The target is a GFA family protein from Rhizobium rosettiformans.

Target sequence: MTKLSELQGVRRLRGGCMCGAVAYEITDRFLYAMNCHCSKCRRTTGSAFKPIAGVAVEDFAVTAGSEALFRHGDPEGIHDMHCRTCGSLIYSWIAENGSVKVHVPMGTLSDPPSMKPSMHIFVGSKASWYEILDDLPQFEEFPD

Starting minibinder sequence: GEKPEEEELIDLLERMMLLLRHLATIEDIPAKDRKILFKIFEELFEEYKELYKEFEDVDDEEWEEIEKEIEERYKELKEREKEFEEREKKR

Co-folded model of the target and the binder:
């Protein structure tokens, strides 16, 4: 058997907040990546849409500055974690139906991911001042 | 690739270690979600043990040391969970 120290696992990506107080790592194995145009995503980012990387919870960890995190939302369900110093949205905790996933706003990644957003969701709530110019599939809410 | 079972073993170990790091680092995880995370760890560990049995090799000292470290960290976090439950009962 090859020694564990000689093997390489799946590539890991670094990310963090604007001020450097909070850092995380994720495995480069997203469950999905999509651009969400819903009003909540627009408001929490201040952007036309939120580019979401969805990862399994075992593929994500805060690696520094967890004491600087600030929670907004339902602690028992879906909530957003921001840096309390600079305000950056770091990740969202998606606890539903006995499972947990993590959504990371892709703009906080420092390393290029292998998966890019493949679709636009909730385009029925798209900002009126923004025009989608790519050819990706668009859904009023979710794909079937 | 070559030796896909070894890559699967390392992947399972890395996911278990990352999960334990998350539990150790983020103390404000709600109790119901901590239970989910412990359950995920236990499922990964069972998958790891089943895959490891399919190897014909005897135990490697490095693999044994890593496994021992992972089990030790898990045990420490489970003890912390018991203490956290005791504090919640006093509320």

Every structure here is a prediction, and every binding outcome is computed from those structures rather than measured.

## Step 1: Arg15Asn

Problem: The starting design has no reliable pose on the target, so Arg15, in the binder's first helix, has no known partner. Is Arg15Asn predicted to be tolerated without loss of affinity?

Solution: No, predicted affinity falls. The variant also lacks a reliable pose, so no contacts explain the result.

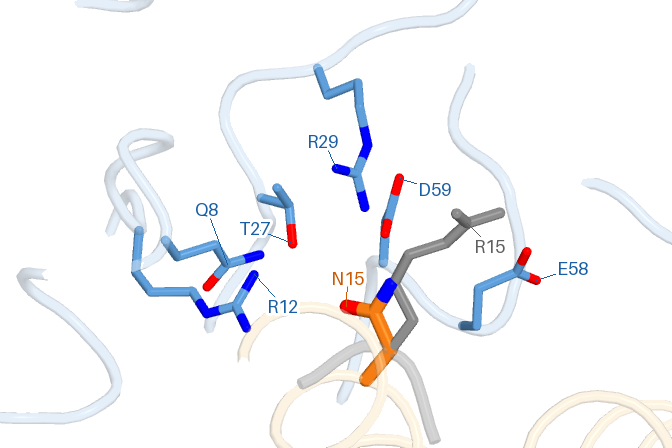
Arg15Asn near target Arg29, Glu58 and Asp59, with the old side chain gray, the new one orange and target residues blue. Here and below, any dashes link polar atoms that lie close in one sampled model; some don't hold up in repeat predictions, and the text doesn't count them.

## Step 2: Ile40Glu

Problem: Ile40, in the binder's second helix, likewise has no assignable contacts. Is there any predicted binding penalty from Ile40Glu?

Solution: Yes, a penalty. A hydrophobic side chain becomes acidic, but with the pose still uncertain the cause cannot be traced. The starting design stays.

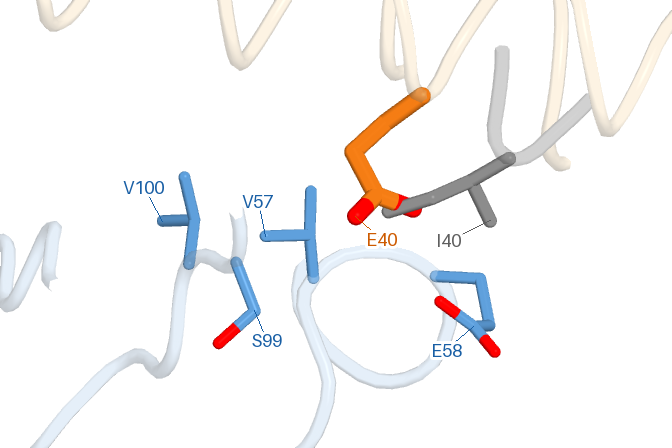
Ile40Glu near target Val57, Glu58 and Val100.

## Step 3: Ile66Val

Problem: Ile66 lies in the third helix of the still unplaced binder. For predicted binding, is Ile66Val an upgrade or a downgrade?

Solution: An upgrade, and it becomes the best design so far. A credible pose emerges, with Val66 against target Leu4. Valine is one carbon smaller and may let this hydrophobic pair fit more comfortably.

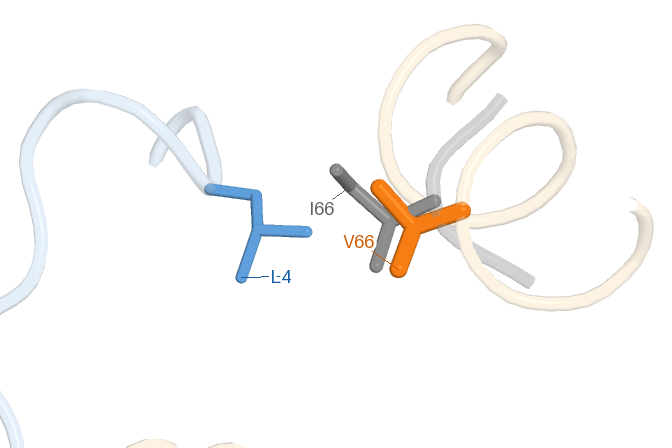
Ile66Val beside target Leu4.

## Step 4: Glu6Leu

Problem: Binder Glu6, in the first helix, rests against target Thr2 and hydrogen-bonds to both its backbone and its side chain. What is the expected affinity change for Glu6Leu?

Solution: A large decrease, and the pose becomes uncertain. Leucine's side chain cannot form hydrogen bonds, so the mutation probably removes an anchor at the target's N-terminus.

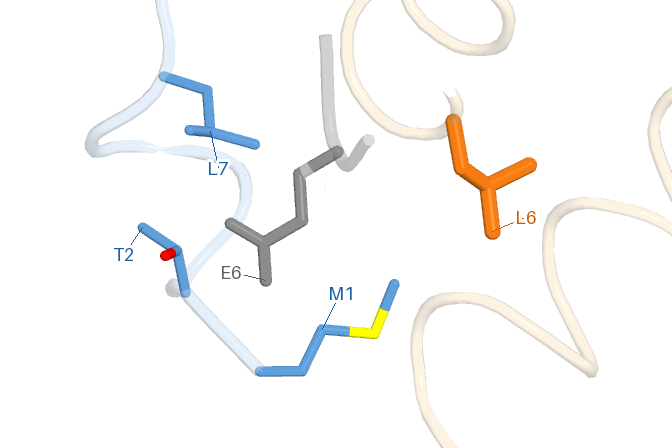
Glu6Leu with target Met1, Thr2 and Leu7.

## Step 5: Arg21Glu

Problem: Arg21, in the binder's first helix, lies against Thr63 on a target strand. Does predicted affinity survive Arg21Glu?

Solution: No, it drops, and the binder no longer docks convincingly. Arginine's reach or positive charge may help hold this pose, though one contact with threonine says little about which.

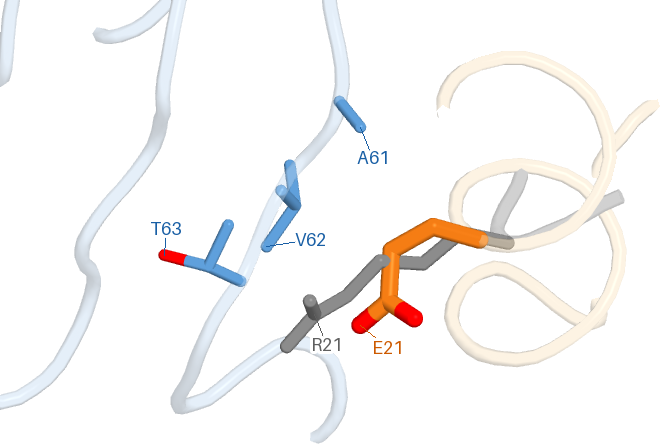
Arg21Glu with target Ala61, Val62 and Thr63.

## Step 6: Leu44Val

Problem: Binder Leu44, in the second helix, presses against target Glu58. Does Leu44Val carry a predicted binding penalty?

Solution: Yes, a large one, with no dependable pose left. Valine is shorter and less favorable in helices, so it may fall short of Glu58 or unsettle the binder's own packing.

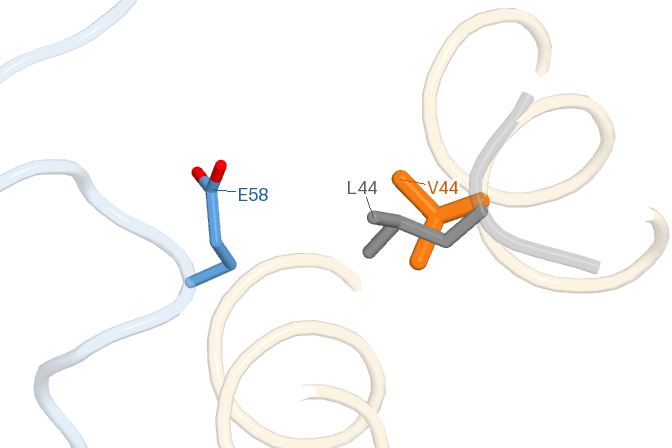
Leu44Val beside target Glu58.

## Step 7: Leu13Ile, Arg21Met and Thr25His

Problem: In the binder's first helix, Leu13 touches target Leu4 and Arg21 touches Thr63, while loop residue Thr25 hydrogen-bonds through its backbone to target Ser66. Are Leu13Ile, Arg21Met and Thr25His together a predicted upgrade or downgrade?

Solution: A large downgrade, without a trustworthy pose. Three contacting residues change at once, so none can be blamed alone.

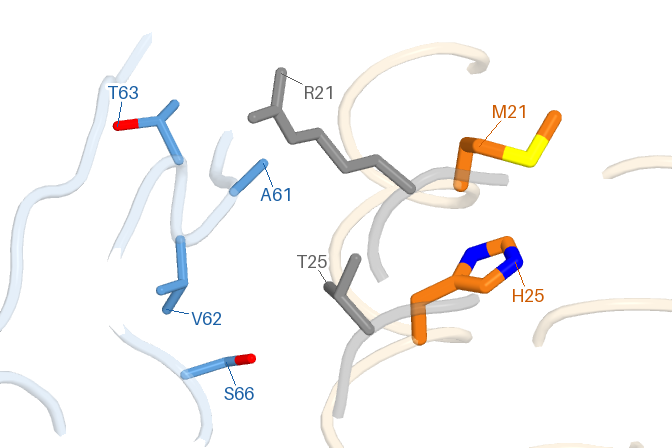
Arg21Met and Thr25His with target Ala61, Thr63 and Ser66.

## Step 8: Leu18Asn

Problem: Leu18, in the binder's first helix, sits against target Glu58, Asp59 and Ala61. What affinity change is expected from Leu18Asn?

Solution: A large increase, and Asn18 joins Val66 in the best design so far. It keeps touching Glu58 and Ala61 and adds a hydrogen bond to the Glu58 backbone. Binder His22 leaves target Trp93 to contact Val57 and bond to its backbone, while binder Leu13 and Arg21 lose Leu4 and Thr63. A small amide probably suits this acidic loop better than leucine because it can pair with exposed backbone groups.

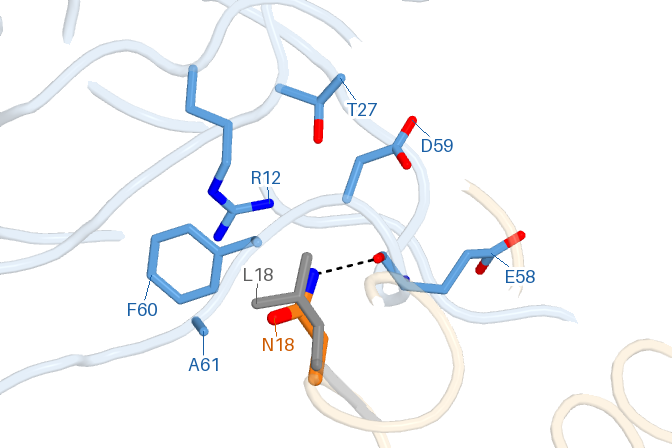
Leu18Asn with target Glu58, Asp59, Phe60 and Ala61.

## Step 9: Glu7Leu

Problem: Binder Glu7, in the first helix, only grazes target Gln8. Is Glu7Leu tolerated without loss of predicted affinity?

Solution: No, predicted affinity falls sharply and the pose becomes unreliable. So faint a contact does not explain so large a loss.

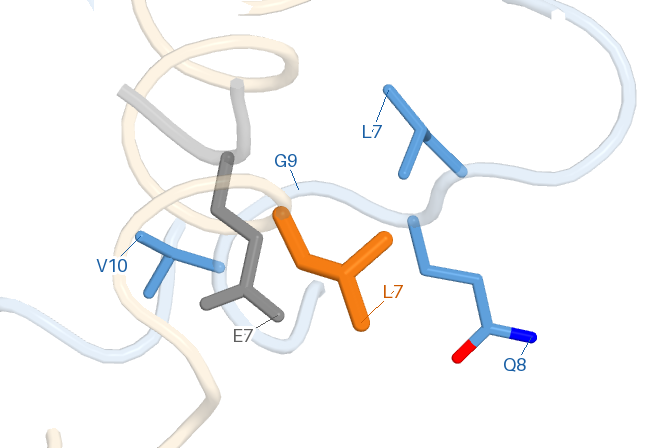
Glu7Leu with target Leu7, Gln8, Gly9 and Val10.

## Step 10: Phe45Ala, Trp63Tyr and Glu76Arg

Problem: Binder Trp63, in the third helix, lies against target Leu4 and Leu7. Binder Phe45 in the second helix and Glu76 in the third make no consistent target contact. Is a binding penalty predicted for Phe45Ala, Trp63Tyr and Glu76Arg together?

Solution: Yes, a heavy one, and the variant cannot be placed reliably. Removing a large ring and reversing a charge could disturb the binder's fold even away from the interface, but this step cannot separate the three mutations.

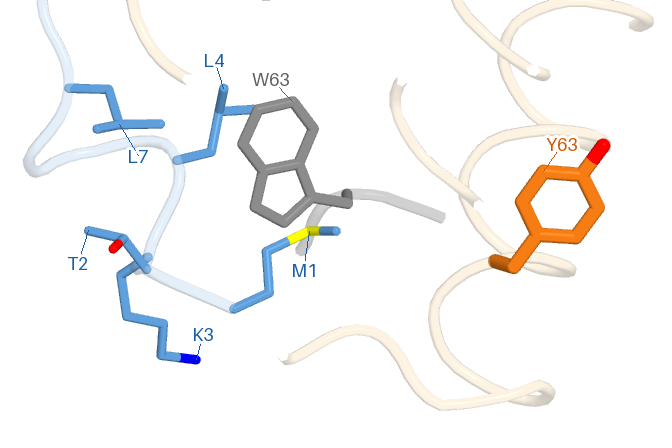
Trp63Tyr with target Met1, Leu4 and Leu7.

## Step 11: Glu62Met

Problem: Binder Glu62, in the third helix, touches target Leu4 and hydrogen-bonds to the backbone of Leu4 and Ser5. Is Glu62Met an upgrade or a downgrade in predicted binding?

Solution: Neither; it is a sideways move, and Glu62 stays. Met62 gives up the hydrogen bonds and meets target Leu7. Binder Leu13 and Met17 gain contact with Leu4, Met17 also reaching Met1, while binder Ile10 and Trp63 lose Leu4. The rearranged hydrophobic packing seems to offset the lost bonds.

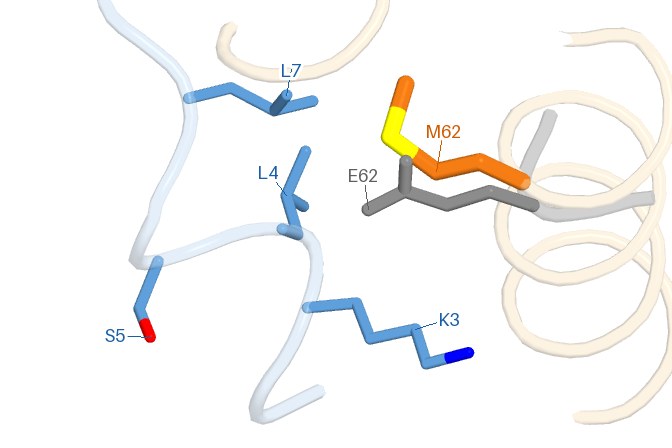
Glu62Met with target Leu4, Ser5 and Leu7.

## Step 12: Lys3Arg, Glu14Arg and Ile40Lys

Problem: Three binder residues make only glancing contacts: loop residue Lys3 with target Thr2, first-helix Glu14 with Gly9, Val10 and Arg12, and second-helix Ile40 with Val57 and Glu58. What is the expected affinity change with Lys3Arg, Glu14Arg and Ile40Lys?

Solution: An increase, and all three enter the best design so far. Arg3 merely brushes target Met1. Arg14 hydrogen-bonds to the backbone of target Leu7 and Gln8 and lies against Arg12 despite their like charges. Lys40 forms a salt bridge with Glu58, and binder Glu2 gains contacts with Leu7 and Gln8, including a bond to the latter's backbone.

No mutation can take sole credit. Still, a preference for positive charge beside Glu58 would also fit the predicted penalty from Ile40Glu.

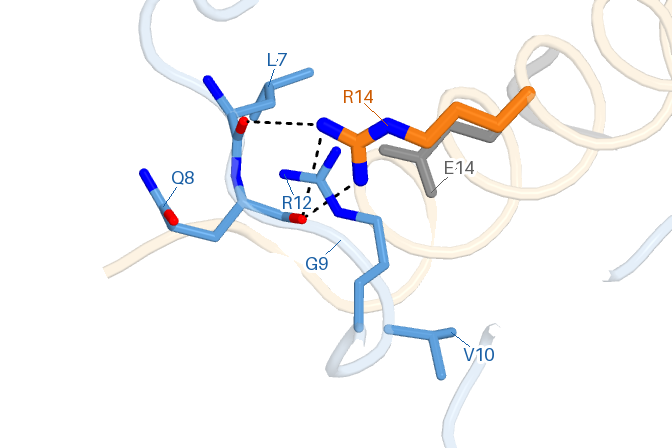
Glu14Arg with target Leu7, Gln8 and Arg12.

## Step 13: Trp63Tyr

Problem: Binder Trp63 now contacts target Met1, Leu4 and Leu7 and hydrogen-bonds to the Thr2 backbone. Is Trp63Tyr alone predicted to be tolerated?

Solution: Yes, with predicted affinity about unchanged, so Trp63 stays. Tyr63 keeps Met1 and Leu4 but loses Leu7 and the hydrogen bond. Elsewhere, binder Phe55 reaches Met1, Leu37 loses target Val57, and Asp11 nears the like-charged target Asp59. Either aromatic ring apparently covers this patch adequately. That points toward the other mutations, or their combination, in step 10, although the background has since changed.

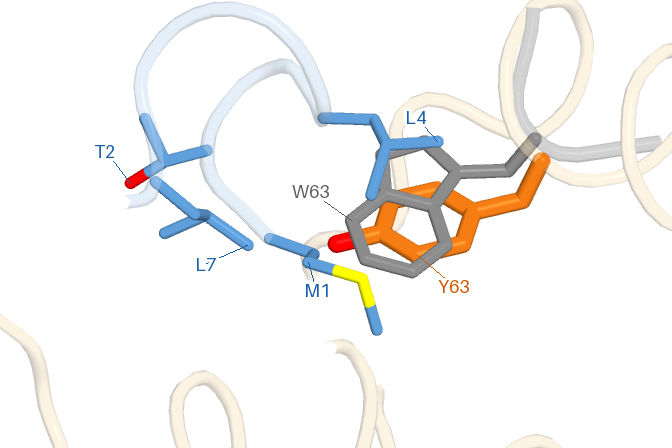
Trp63Tyr with target Met1, Thr2, Leu4 and Leu7.

## Step 14: Arg14His, Arg15Lys and Ile29Lys

Problem: Binder Arg14 bonds to the backbone of target Leu7 and Gln8 and touches Arg12. Its neighbor Arg15 contacts target Glu58 near the like-charged Arg29, and binder loop residue Ile29 rests on Trp93. Is any binding penalty predicted from Arg14His, Arg15Lys and Ile29Lys?

Solution: None, and no bonus either, so they are not kept. His14 bonds to the backbone of target Leu4 and Leu7 and to Arg12. Lys15 mirrors arginine's contacts, and Lys29 keeps Trp93 while adding a hydrogen bond to target Tyr91. Binder Ile10, Met17 and Arg21 gain contacts, but Glu2 loses its bonds to the target's 7–9 loop. Gains and losses plausibly cancel.

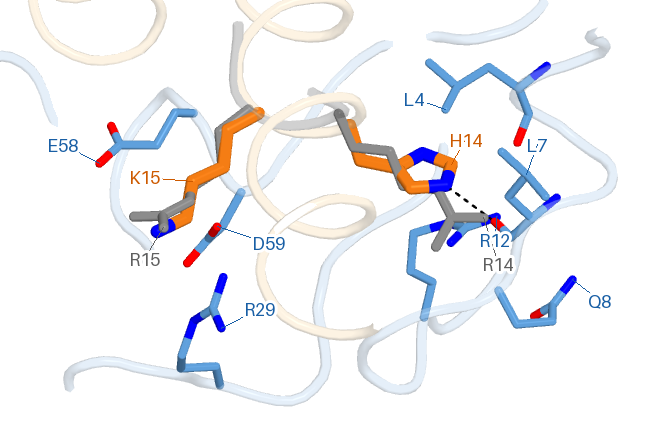
Arg14His and Arg15Lys with target Leu7, Arg12, Arg29 and Glu58.

## Step 15: Glu2Gly

Problem: Glu2, in the binder's opening loop, touches target Leu7 and Gln8 and hydrogen-bonds to the backbone of Gln8 and Gly9. Is Glu2Gly a predicted upgrade or downgrade?

Solution: Neither, and Glu2 stays. Gly2 only skims target Thr2 and Leu7, but binder Glu7 takes over both backbone bonds and touches Leu7. This handover probably cushions the change, even as binder Asp11 loses target Val10 and Glu62 loses Lys3.

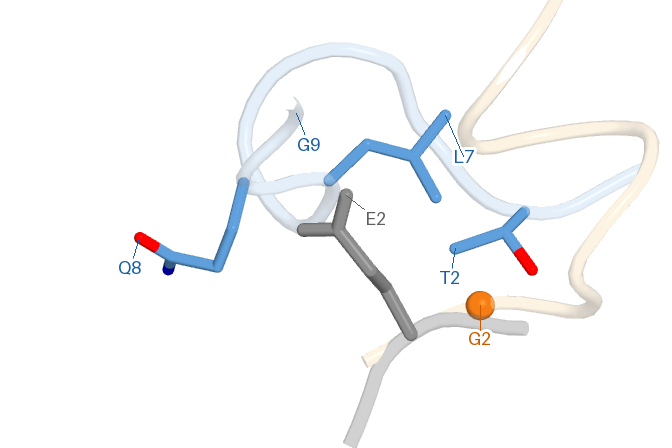
Glu2Gly with target Leu7, Gln8 and Gly9.

## Step 16: Glu7Asp, Leu9Ile and Leu19Gln

Problem: Along the binder's first helix, Glu7 touches target Gly9, Leu9 touches Met1 and Leu19 touches Glu58. What affinity change is expected from Glu7Asp, Leu9Ile and Leu19Gln?

Solution: A large decrease, with no convincing pose. Aspartate shortens the acid's reach, isoleucine changes the shape beside Met1, and glutamine makes a hydrophobic position polar. Any of these could contribute.

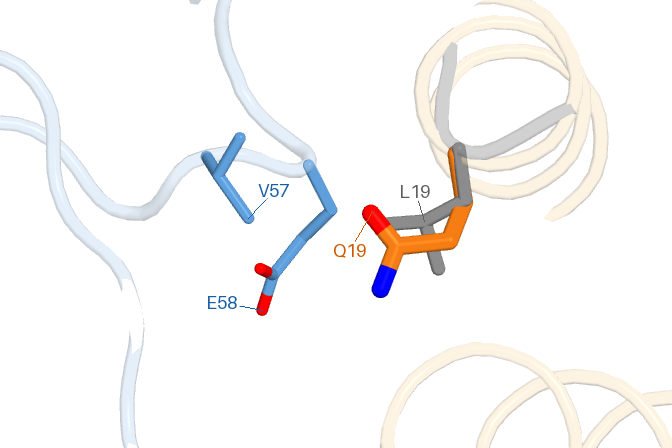
Leu19Gln with target Val57 and Glu58.

## What the predictions favor

The best design overall comes from step 12 and carries Lys3Arg, Glu14Arg, Leu18Asn, Ile40Lys and Ile66Val. It has a confidently modelled interface and far better predicted binding than the start.

Final sequence: GERPEEEELIDLLRRMMNLLRHLATIEDIPAKDRKILFKKFEELFEEYKELYKEFEDVDDEEWEEVEKEIEERYKELKEREKEFEEREKKR

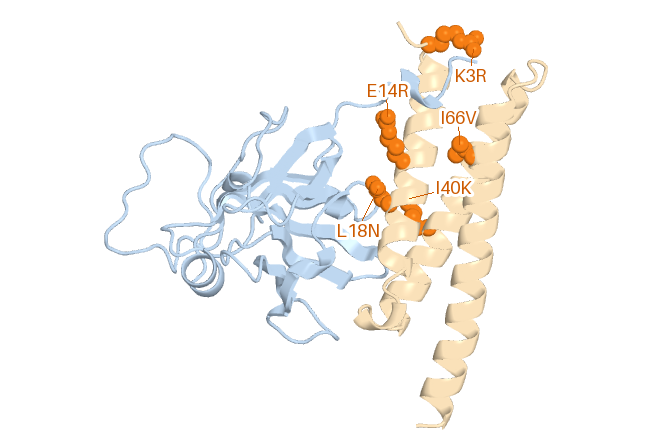
The final complex, with the target pale blue, the binder pale orange and side chains that differ from the start as orange spheres.

At the target's N-terminus, the predictions favor hydrophobic cover for Met1, Leu4 and Leu7, supplied by binder Leu9, Ile10, Tyr52, Val66 and tryptophan or tyrosine at 63. They also favor polar partners for the nearby backbone: Glu6 at target Thr2, arginine or histidine at binder position 14, and a glutamate at 2 or 7 for target Gln8 and Gly9. Binder position 62 accepts glutamate or methionine.

Around target Val57 to Ala61, the favored design offers backbone hydrogen bonds from Asn18 and His22, with Lys40 countering the charge of Glu58. Binder Ile29, Ile36 and Leu37 cover the hydrophobic patch at target Trp93 and Val100, though these are little tested.

The predictions argue against leucine at binder positions 6, 7 and 18, glutamate at 21 and 40, asparagine at 15 and valine at 44, each judged in the design where it is tried. Above all, they favor keeping polar side chains where the target exposes its backbone.